Minibinder design against an EthD domain-containing protein

The target is an EthD domain-containing protein from Serpula lacrymans var. lacrymans, possibly one domain of it.

Target sequence: MALRTDRVRIVALFKKKDGISKEDFDKFWLDDHSKLFNSLPVVKKNILKYEQAHANPVVSQAIGEAGLNVSPWDAMAVFEAATFEALTEVFTDEEYRRVVAAEELKCLPRTLLPSLITRRP

Starting design: SEEEEDRPIVLIFTMEDDSEVYIYVWAESPEELEKYYDKFAKKIEKLKGKPIKPYFSPDMSVEEILEELDNL

Structure prediction before any mutation:
């Protein structure tokens, strides 16, 4: 039972911004954000699979059975890429940061993977 | 205000038999996240088919998980 090394996969977990309803969050997240994110050239080039797992009860159950606490989160996203470099290039991309991250702040308290981008003193 | 830096990333390690291992990690940068992934991947490869539990507690540190992998 050897590890597959031809891809990397991560799950990011999000809380919706206070003051926005779950219904408004889901509409924005599923429709607007998904289209914008997937329209980016860096995403089309580097992301092999993008999946919004919060709407998929099979995936949510599997993560919960794996011992991960998903109940405090409003959304989950699965990212798959050939390498970690390909994955991180997406979130450091200038167009992503300028355009998509700004839209994320309308419904999230911080951007997708902000802890991976935020510099510390 | 101090936002908690506890927004986790779940690393998914997929085996050739399609089984998965989920490791819950907090990282401050993409470079740190990749470093953790590489460390876990090396430990998992050394197990050479020994069974691995499908997940590790979100409360375990990177160092605790690495040590547990060494003791399998």
């Amino acid at each position: 039972m050897a590890l597959r090394t031809d891809r990397v996969r991560i799950v990011a977990l999000f809380k919706k911004k206070d003051g926005i309803s779950k219904e408004d969050f889901d509409k924005f997240w599923l429709d607007d954000h998904s289209k914008l994110f997937n329209s980016l050239p860096v995403v089309k080039k580097n992301i092999l699979k993008y999946e919004q797992a919060h709407a998929n009860p099979v995936v949510s159950q599997a993560i919960g059975e794996a011992g991960l606490n998903v109940s405090p989160w409003d959304a989950m996203a699965v990212f798959e890429a050939a390498t970690f470099e390909a994955l991180t290039e997406v979130f450091t991309d200038e167009e992503y940061r300028r355009v998509v991250a700004a839209e994320e702040l309308k419904c999230l308290p911080r951007t997708l993977l902000p802890s991976l981008i935020t510099r510390r003193p | 205000s101090e936002e908690e830096e506890d927004r986790p990333i779940v690393l998914i390690f997929t085996m050739e038999d399609d089984s998965e291992v989920y490791i819950y990690v907090w990282a401050e940068s993409p470079e740190e996240l990749e470093k953790y992934y590489d460390k876990f991947a090396k430990k998992i490869e050394k197990l050479k088919g020994k069974p691995i539990k499908p997940y590790f507690s979100p409360d375990m540190s990177v160092e605790e998980i690495l040590e547990e992998l060494d003791n399998l």

The first strand of this 72-residue minibinder pairs with a target strand, with backbone hydrogen bonds from binder Val10 and Ile12 to target Val11 and Arg9. The pairing continues along the target's N-terminus, from binder Thr14 and Glu16 to target Arg4 and Ala2. The binder's first helix gathers Leu33, Glu34 and Tyr37 around target Phe84.

All structures and effects on binding here are computed predictions, not measurements. Mutations are always in the binder, and each variant is made from the current lead, initially the starting design.

1. M15A+E28M. Met15, on the first strand, lies against target Met1, Ala2 and Leu3, while loop residue Glu28 grazes target Ile117 and Thr118. Following these mutations, the target is predicted to be bound less well than by the current lead. The pose shifts, Ala15 reaches only target Met1, and Met28 finds no lasting partner. Lost nonpolar cover for the target's N-terminus is a plausible cause.

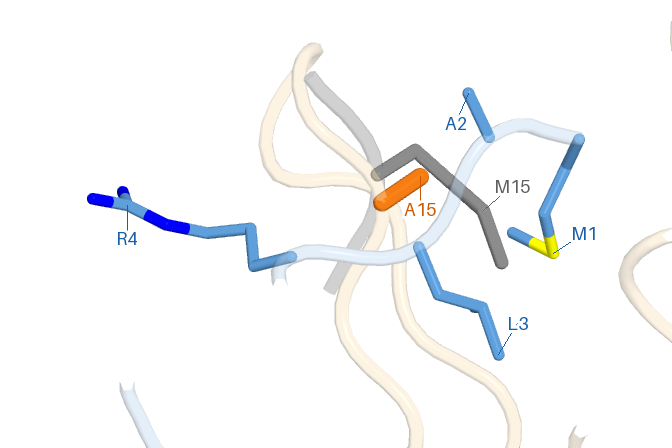
M15A beside target Met1, Ala2, Leu3 and Arg4, with the old side chain gray, the new one orange and target residues blue. Throughout, dashed lines are the polar contacts of just the one model drawn; the text counts only contacts that most of the models share.

2. E34D+E45D+Y55F. On the first helix, Glu34 touches target Phe84 and Glu45 touches target Leu3; loop residue Tyr55 meets target Glu65 and Ala66. The predicted outcome is a less stable complex. In a shifted pose, Asp34 keeps its contact, but Asp45 only brushes the target and Phe55 disengages. Either loss may contribute.

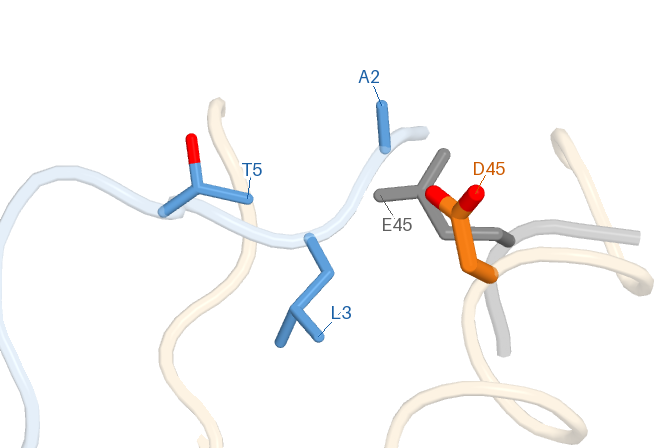
E45D near target Ala2, Leu3 and Thr5.

3. E4Q+I12R+M15Q. Glu4 has no stable target contact, Ile12 rests on target Arg9 and Val11, and Met15 covers the target's N-terminus. The model suggests these mutations leave affinity far lower than before. No reliable binding mode emerges. Arg12 would put a positive charge beside target Arg9, and both strand mutations replace nonpolar side chains with polar ones.

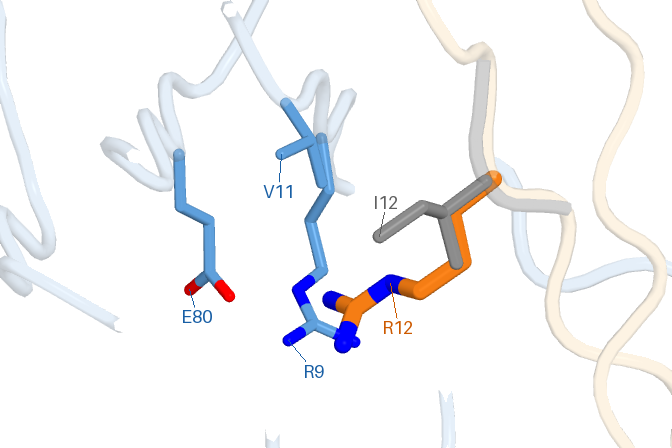
I12R laid onto the earlier design's pose, with target Arg9, Val11 and Glu80.

4. I9M+L11W. Ile9 sits against target Ile10, Ala12 and Leu116, and its strand neighbor Leu11 lightly touches target Arg9, Ile10 and Phe84. With this pair, binding is expected to be much weaker than the current lead's. The variant cannot be placed with confidence. Tryptophan may crowd this face of the strand, and methionine gives up the β-branching that favors strands.

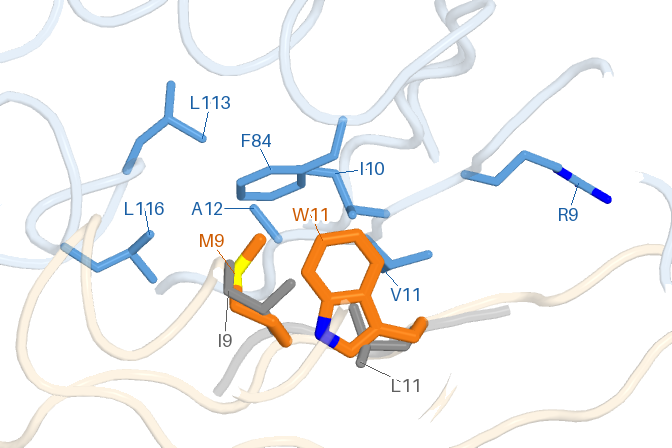
I9M+L11W among target Ile10, Ala12, Phe84 and Leu116.

5. I12L+E16R+E20W. Ile12 and Glu16 pair with the target's backbone, and Glu20, on the second strand, forms a salt bridge with target Arg9. The computed outcome is a strongly destabilized complex, with no dependable pose. Removing two acids near the target's arginines may be responsible, though the change of shape at position 12 could also matter.

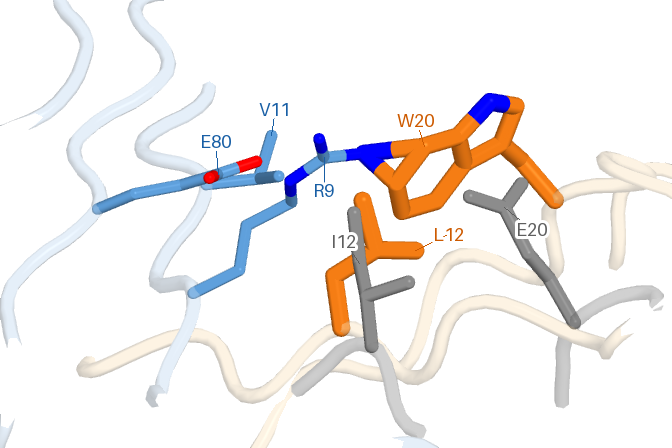
I12L+E20W with target Arg9, Val11 and Glu80.

6. Y24V+Y37F+I44V. Tyr24, on the second strand, skims target Leu13 and Trp73. On the helix, Tyr37 contacts target Val8 and Phe84, and Ile44 just reaches target Leu3. The model puts affinity far below the current lead's and settles on no clear arrangement. All three side chains shrink, which might loosen the binder's own core as well as the interface.

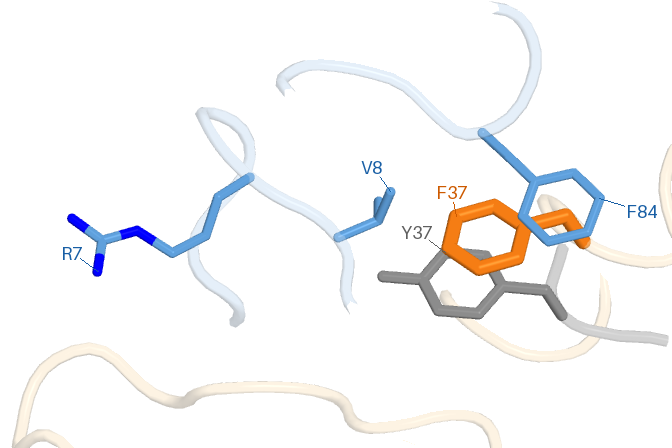
Y37F beside target Arg7, Val8 and Phe84.

7. E16W+L33V+Y37M. Glu16 pairs with target Ala2, while Leu33 and Tyr37 both lean on target Phe84. Following these mutations, the target is predicted to be bound far less well. The docking becomes uncertain. A shorter side chain at 33 and no ring at 37 could weaken the cradle around target Phe84, but Trp16 cannot be excluded.

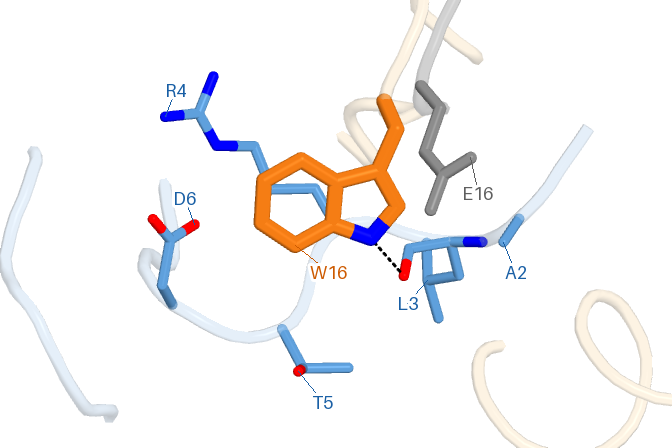
E16W alongside target Ala2, Leu3 and Arg4.

8. E20R+Y37F. Glu20 bridges to target Arg9, and Tyr37 lies over target Val8 and Phe84. The predicted outcome is a much less stable complex, lacking a trustworthy pose. Arg20 probably turns attraction into repulsion. However, Y37F also appears in variant 6, so the missing hydroxyl may matter too.

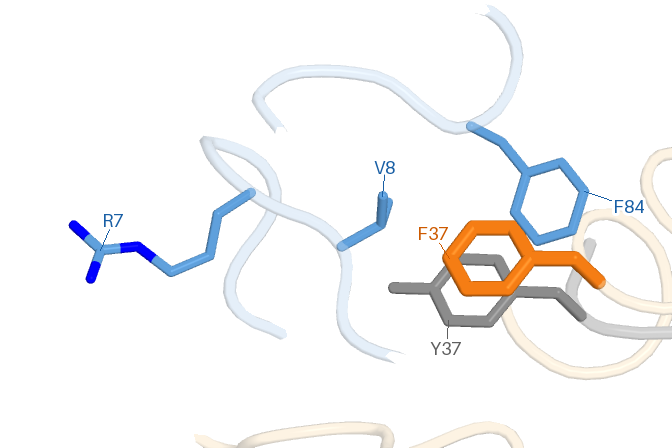
Y37F with target Arg7, Val8 and Phe84.

9. F13T+L33F. Phe13, on the first strand, meets target Leu3, and Leu33 meets target Phe84. The model suggests affinity ends up far lower than before, and it cannot position the binder reliably. Threonine offers less nonpolar surface to target Leu3, while phenylalanine may not fit where leucine did.

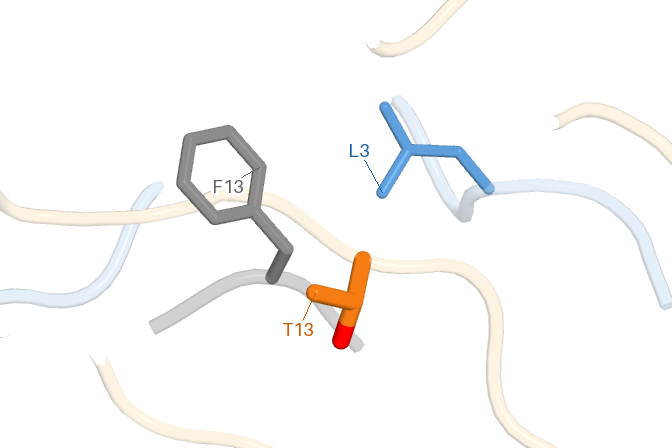
F13T laid onto the earlier design's pose, next to target Leu3.

10. I12Y+T14W+P30H. Ile12 and Thr14 pair with target Arg9 and Arg4, and Pro30, on the first helix, touches target Thr88. With these mutations, predicted binding falls far short of the current lead's. No convincing complex forms. Two large rings side by side may obstruct the strand pairing.

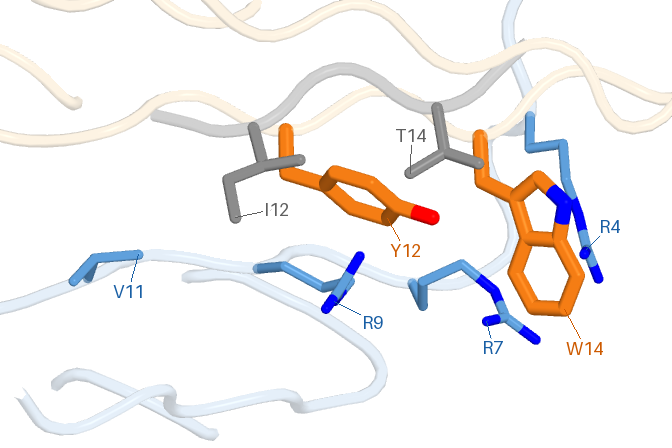
T14W+I12Y laid onto the earlier design's pose, with target Arg4, Arg7, Arg9 and Val11.

11. P8Y+L33K. Pro8, early in the first strand, makes glancing contact with target Val11 and Leu13, and Leu33 sits on target Phe84. The computed outcome is severe destabilization, with the binder's placement unresolved. Lys33 would bring a charge into a nonpolar patch. Valine and phenylalanine here also accompany large losses, hinting that leucine's shape matters.

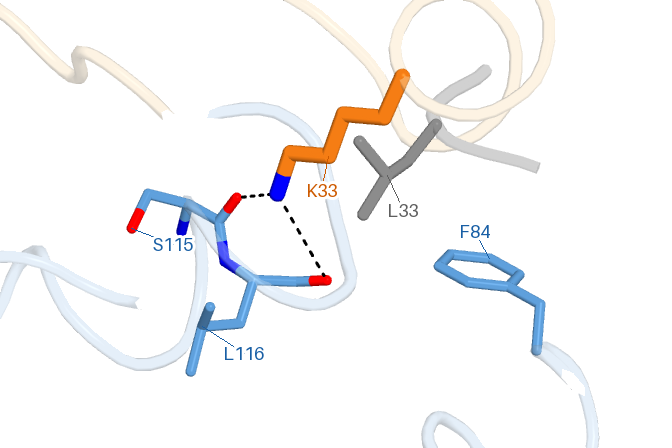
L33K near target Phe84, Ser115 and Leu116.

12. Y22V+P51L. Neither Tyr22, on the second strand, nor loop residue Pro51 has a persistent target contact. The model suggests this pair lowers affinity. The replacements stay off the target too. Elsewhere, binder Glu45 leaves target Leu3 while other contacts appear, including a hydrogen bond to target Arg110. The contacts do not explain the result.

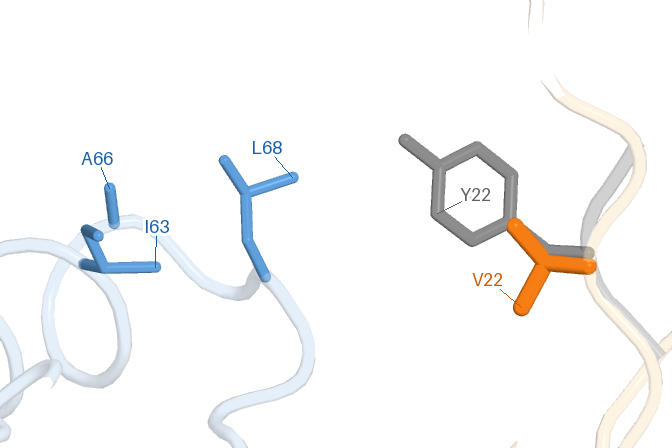
Y22V with target Ile63, Ala66 and Leu68.

13. P8L+T14D+M15F. Along the first strand, Pro8 grazes target Val11 and Leu13, Thr14 pairs with target Arg4, and Met15 covers target Met1 through Leu3. Following these mutations, the target is predicted to be bound better, and this variant becomes the current lead. The pose shifts. Leu8, which has the backbone NH that proline lacks, hydrogen-bonds to the backbone of target Leu13 and touches target Trp73, and binder Asp6 now pairs with target Lys15. Asp14 adds salt bridges to target Arg7 and Arg9, while Phe15 keeps methionine's partners. Longer pairing and better charge matching probably both help.

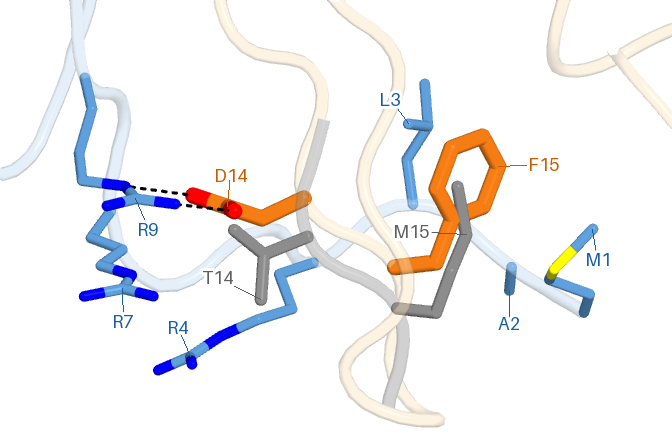
M15F+T14D with target Met1, Ala2, Leu3, Arg4, Arg7 and Arg9.

14. E3Y+D14Y. Loop residue Glu3 brushes target Arg110, and Asp14 bridges to target Arg7 and Arg9. The predicted outcome is a destabilized complex. Tyr3 has no steady partner. Tyr14 keeps the backbone pairing and hydrogen-bonds to target Arg9, but its salt bridges are gone, as is binder Glu20's. A neutral ring seems a poor substitute for an acid among these arginines.

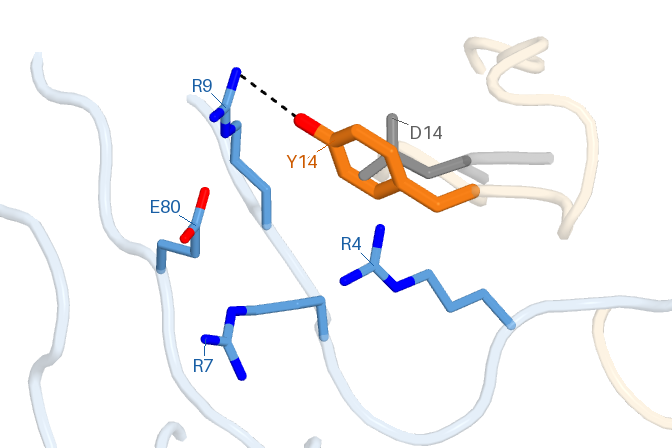
D14Y among target Arg4, Arg7, Arg9 and Glu80.

15. R7M+E16N+G49V. In the current lead, Arg7 on the first strand touches target Phe14, Glu16 contacts target Ala2 and Arg4, and loop residue Gly49 lies near target Met1. The model suggests affinity is left far lower. Yet Met7 adds contacts with target Leu112 and Leu116, and Asn16 retains the backbone bond. The contacts hardly account for so large a drop; losing the acid near target Arg4 or straining the glycine loop might.

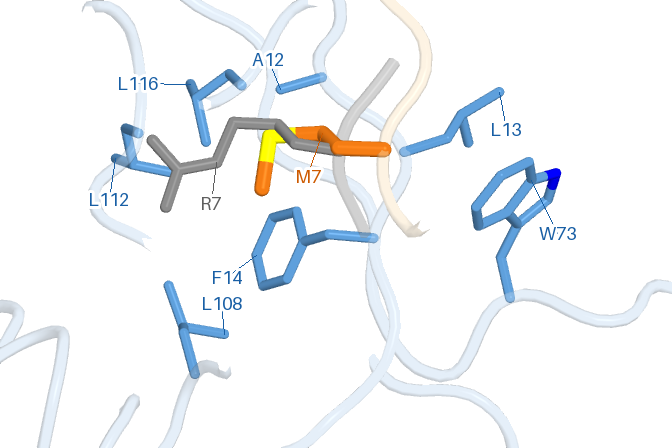
R7M near target Phe14, Leu112 and Leu116.

16. R7S+L8A+E34R. Arg7 touches target Phe14, and Leu8 touches target Leu13 and Trp73. Glu34 hydrogen-bonds to target Thr88 but sits close to the like charge of target Glu85. With these mutations, the target is expected to be bound about as well as by the current lead, which stays. Ser7 still meets target Phe14, Ala8 keeps the backbone bond, and Arg34 forms a salt bridge with target Glu85. Gains and losses may cancel, or the backbone at position 8 may matter more than side-chain size.

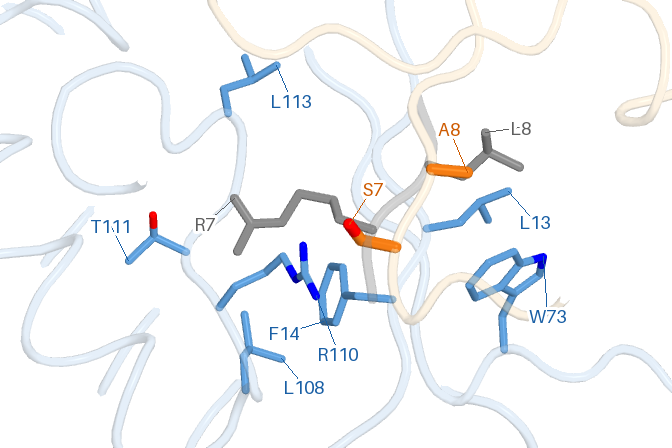
R7S+L8A with target Leu13, Phe14 and Trp73.

17. R7Q+E20S. Arg7 rests on target Phe14, and Glu20 bridges to target Arg9. The predicted outcome is a more stable complex, making this variant the current lead. Gln7 lies against target Arg110 and Leu112 and hydrogen-bonds to the backbone of target Thr111 and Leu113, while Ser20 gives up the salt bridge. The neutral amide appears to suit this loop, which has its own positive charge and available backbone groups.

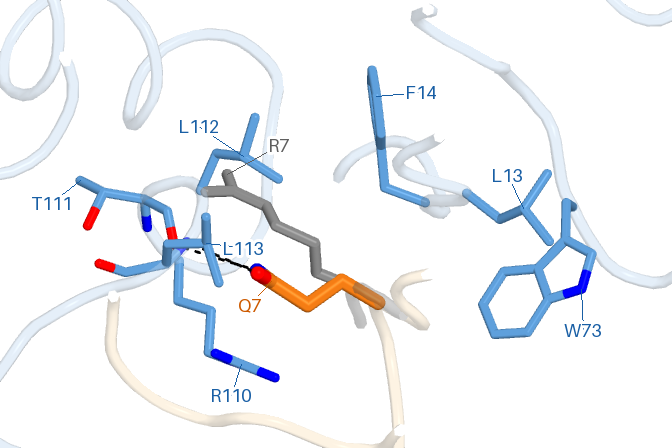
R7Q with target Arg110, Thr111, Leu112 and Leu113.

18. I9M+L11F+D14T. Ile9 contacts target Ala12 and Leu113, Leu11 contacts target Phe84, and Asp14 bridges to target Arg7 and Arg9. The model suggests these mutations leave affinity far lower than before. Met9 and Phe11 both gain target Ile10, but Thr14 loses the salt bridges. With Ser20 already neutral, target Arg9 is left without an acidic partner on the binder. Crowding at positions 9 and 11, as suspected in variant 4, may add to the cost.

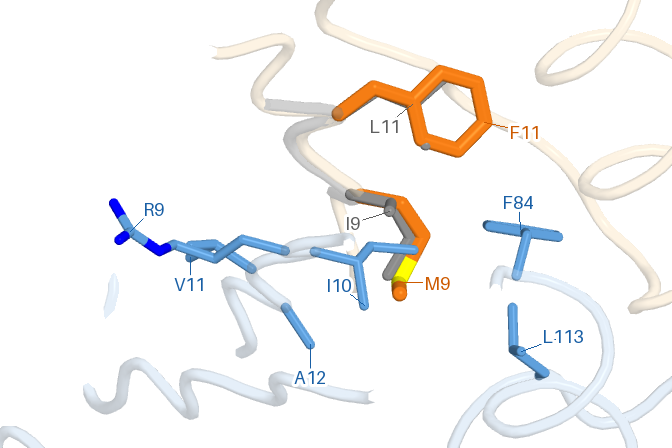
I9M+L11F among target Ile10, Ala12, Phe84 and Leu113.

19. E4N+V10I+S20E. Loop residue Glu4 has no lasting contact, Val10 pairs with target Val11 and touches target Leu13, and Ser20 only skims target Arg9. Following these mutations, the target is predicted to be bound better, and the variant becomes the current lead. Asn4 grazes target Arg110 and Arg120, Ile10 keeps valine's partners, and Glu20 restores the salt bridge. That bridge and a fuller β-branched side chain are the likeliest contributors.

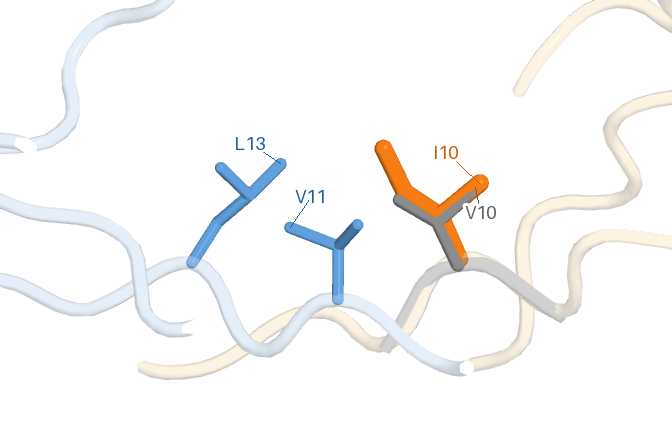
V10I against target Val11 and Leu13.

Variant 19 is the best design overall, carrying E4N+R7Q+P8L+V10I+T14D+M15F relative to the start. Its predicted binding is far better than the starting design's, and its interface is modelled with confidence.

Final design: SEENEDQLIILIFDFEDDSEVYIYVWAESPEELEKYYDKFAKKIEKLKGKPIKPYFSPDMSVEEILEELDNL

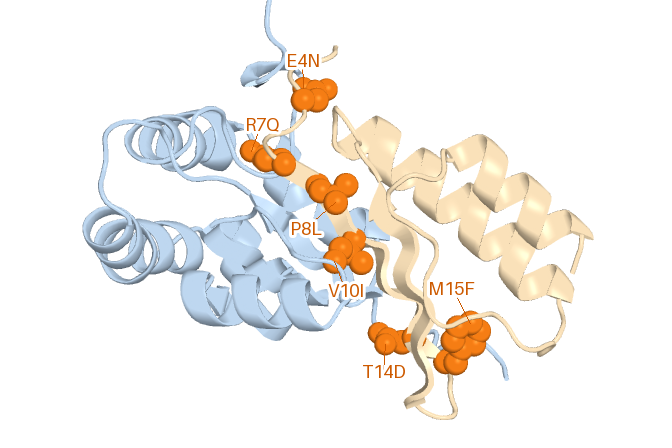
The final complex, with the target pale blue, the binder pale orange and side chains that differ from the start as orange spheres.

No mutation was tested alone, so preferences at single positions are inferences. The predictions favor continuous backbone pairing from binder positions 6 to 16, running from target Lys15 to Ala2, with a residue at 8 that can donate a backbone hydrogen bond. Along this stretch they favor glutamine at 7 for the loop around target Thr111, aliphatic side chains at 8 through 12, and large nonpolar ones at 13 and 15 over the target's N-terminus. Acids at 14, 16 and 20 suit target Arg4, Arg7 and Arg9, with Asp14 the best supported and Glu20 dispensable in one improved variant. On the helix, they favor keeping Leu33 and Tyr37 against target Phe84.

The predictions argue against positive charges facing the arginine cluster, bulky rings at 11, 12 and 14, small or polar residues at 13 and 15, and replacing Ile9, Ile12, Leu33 or Tyr37, even conservatively.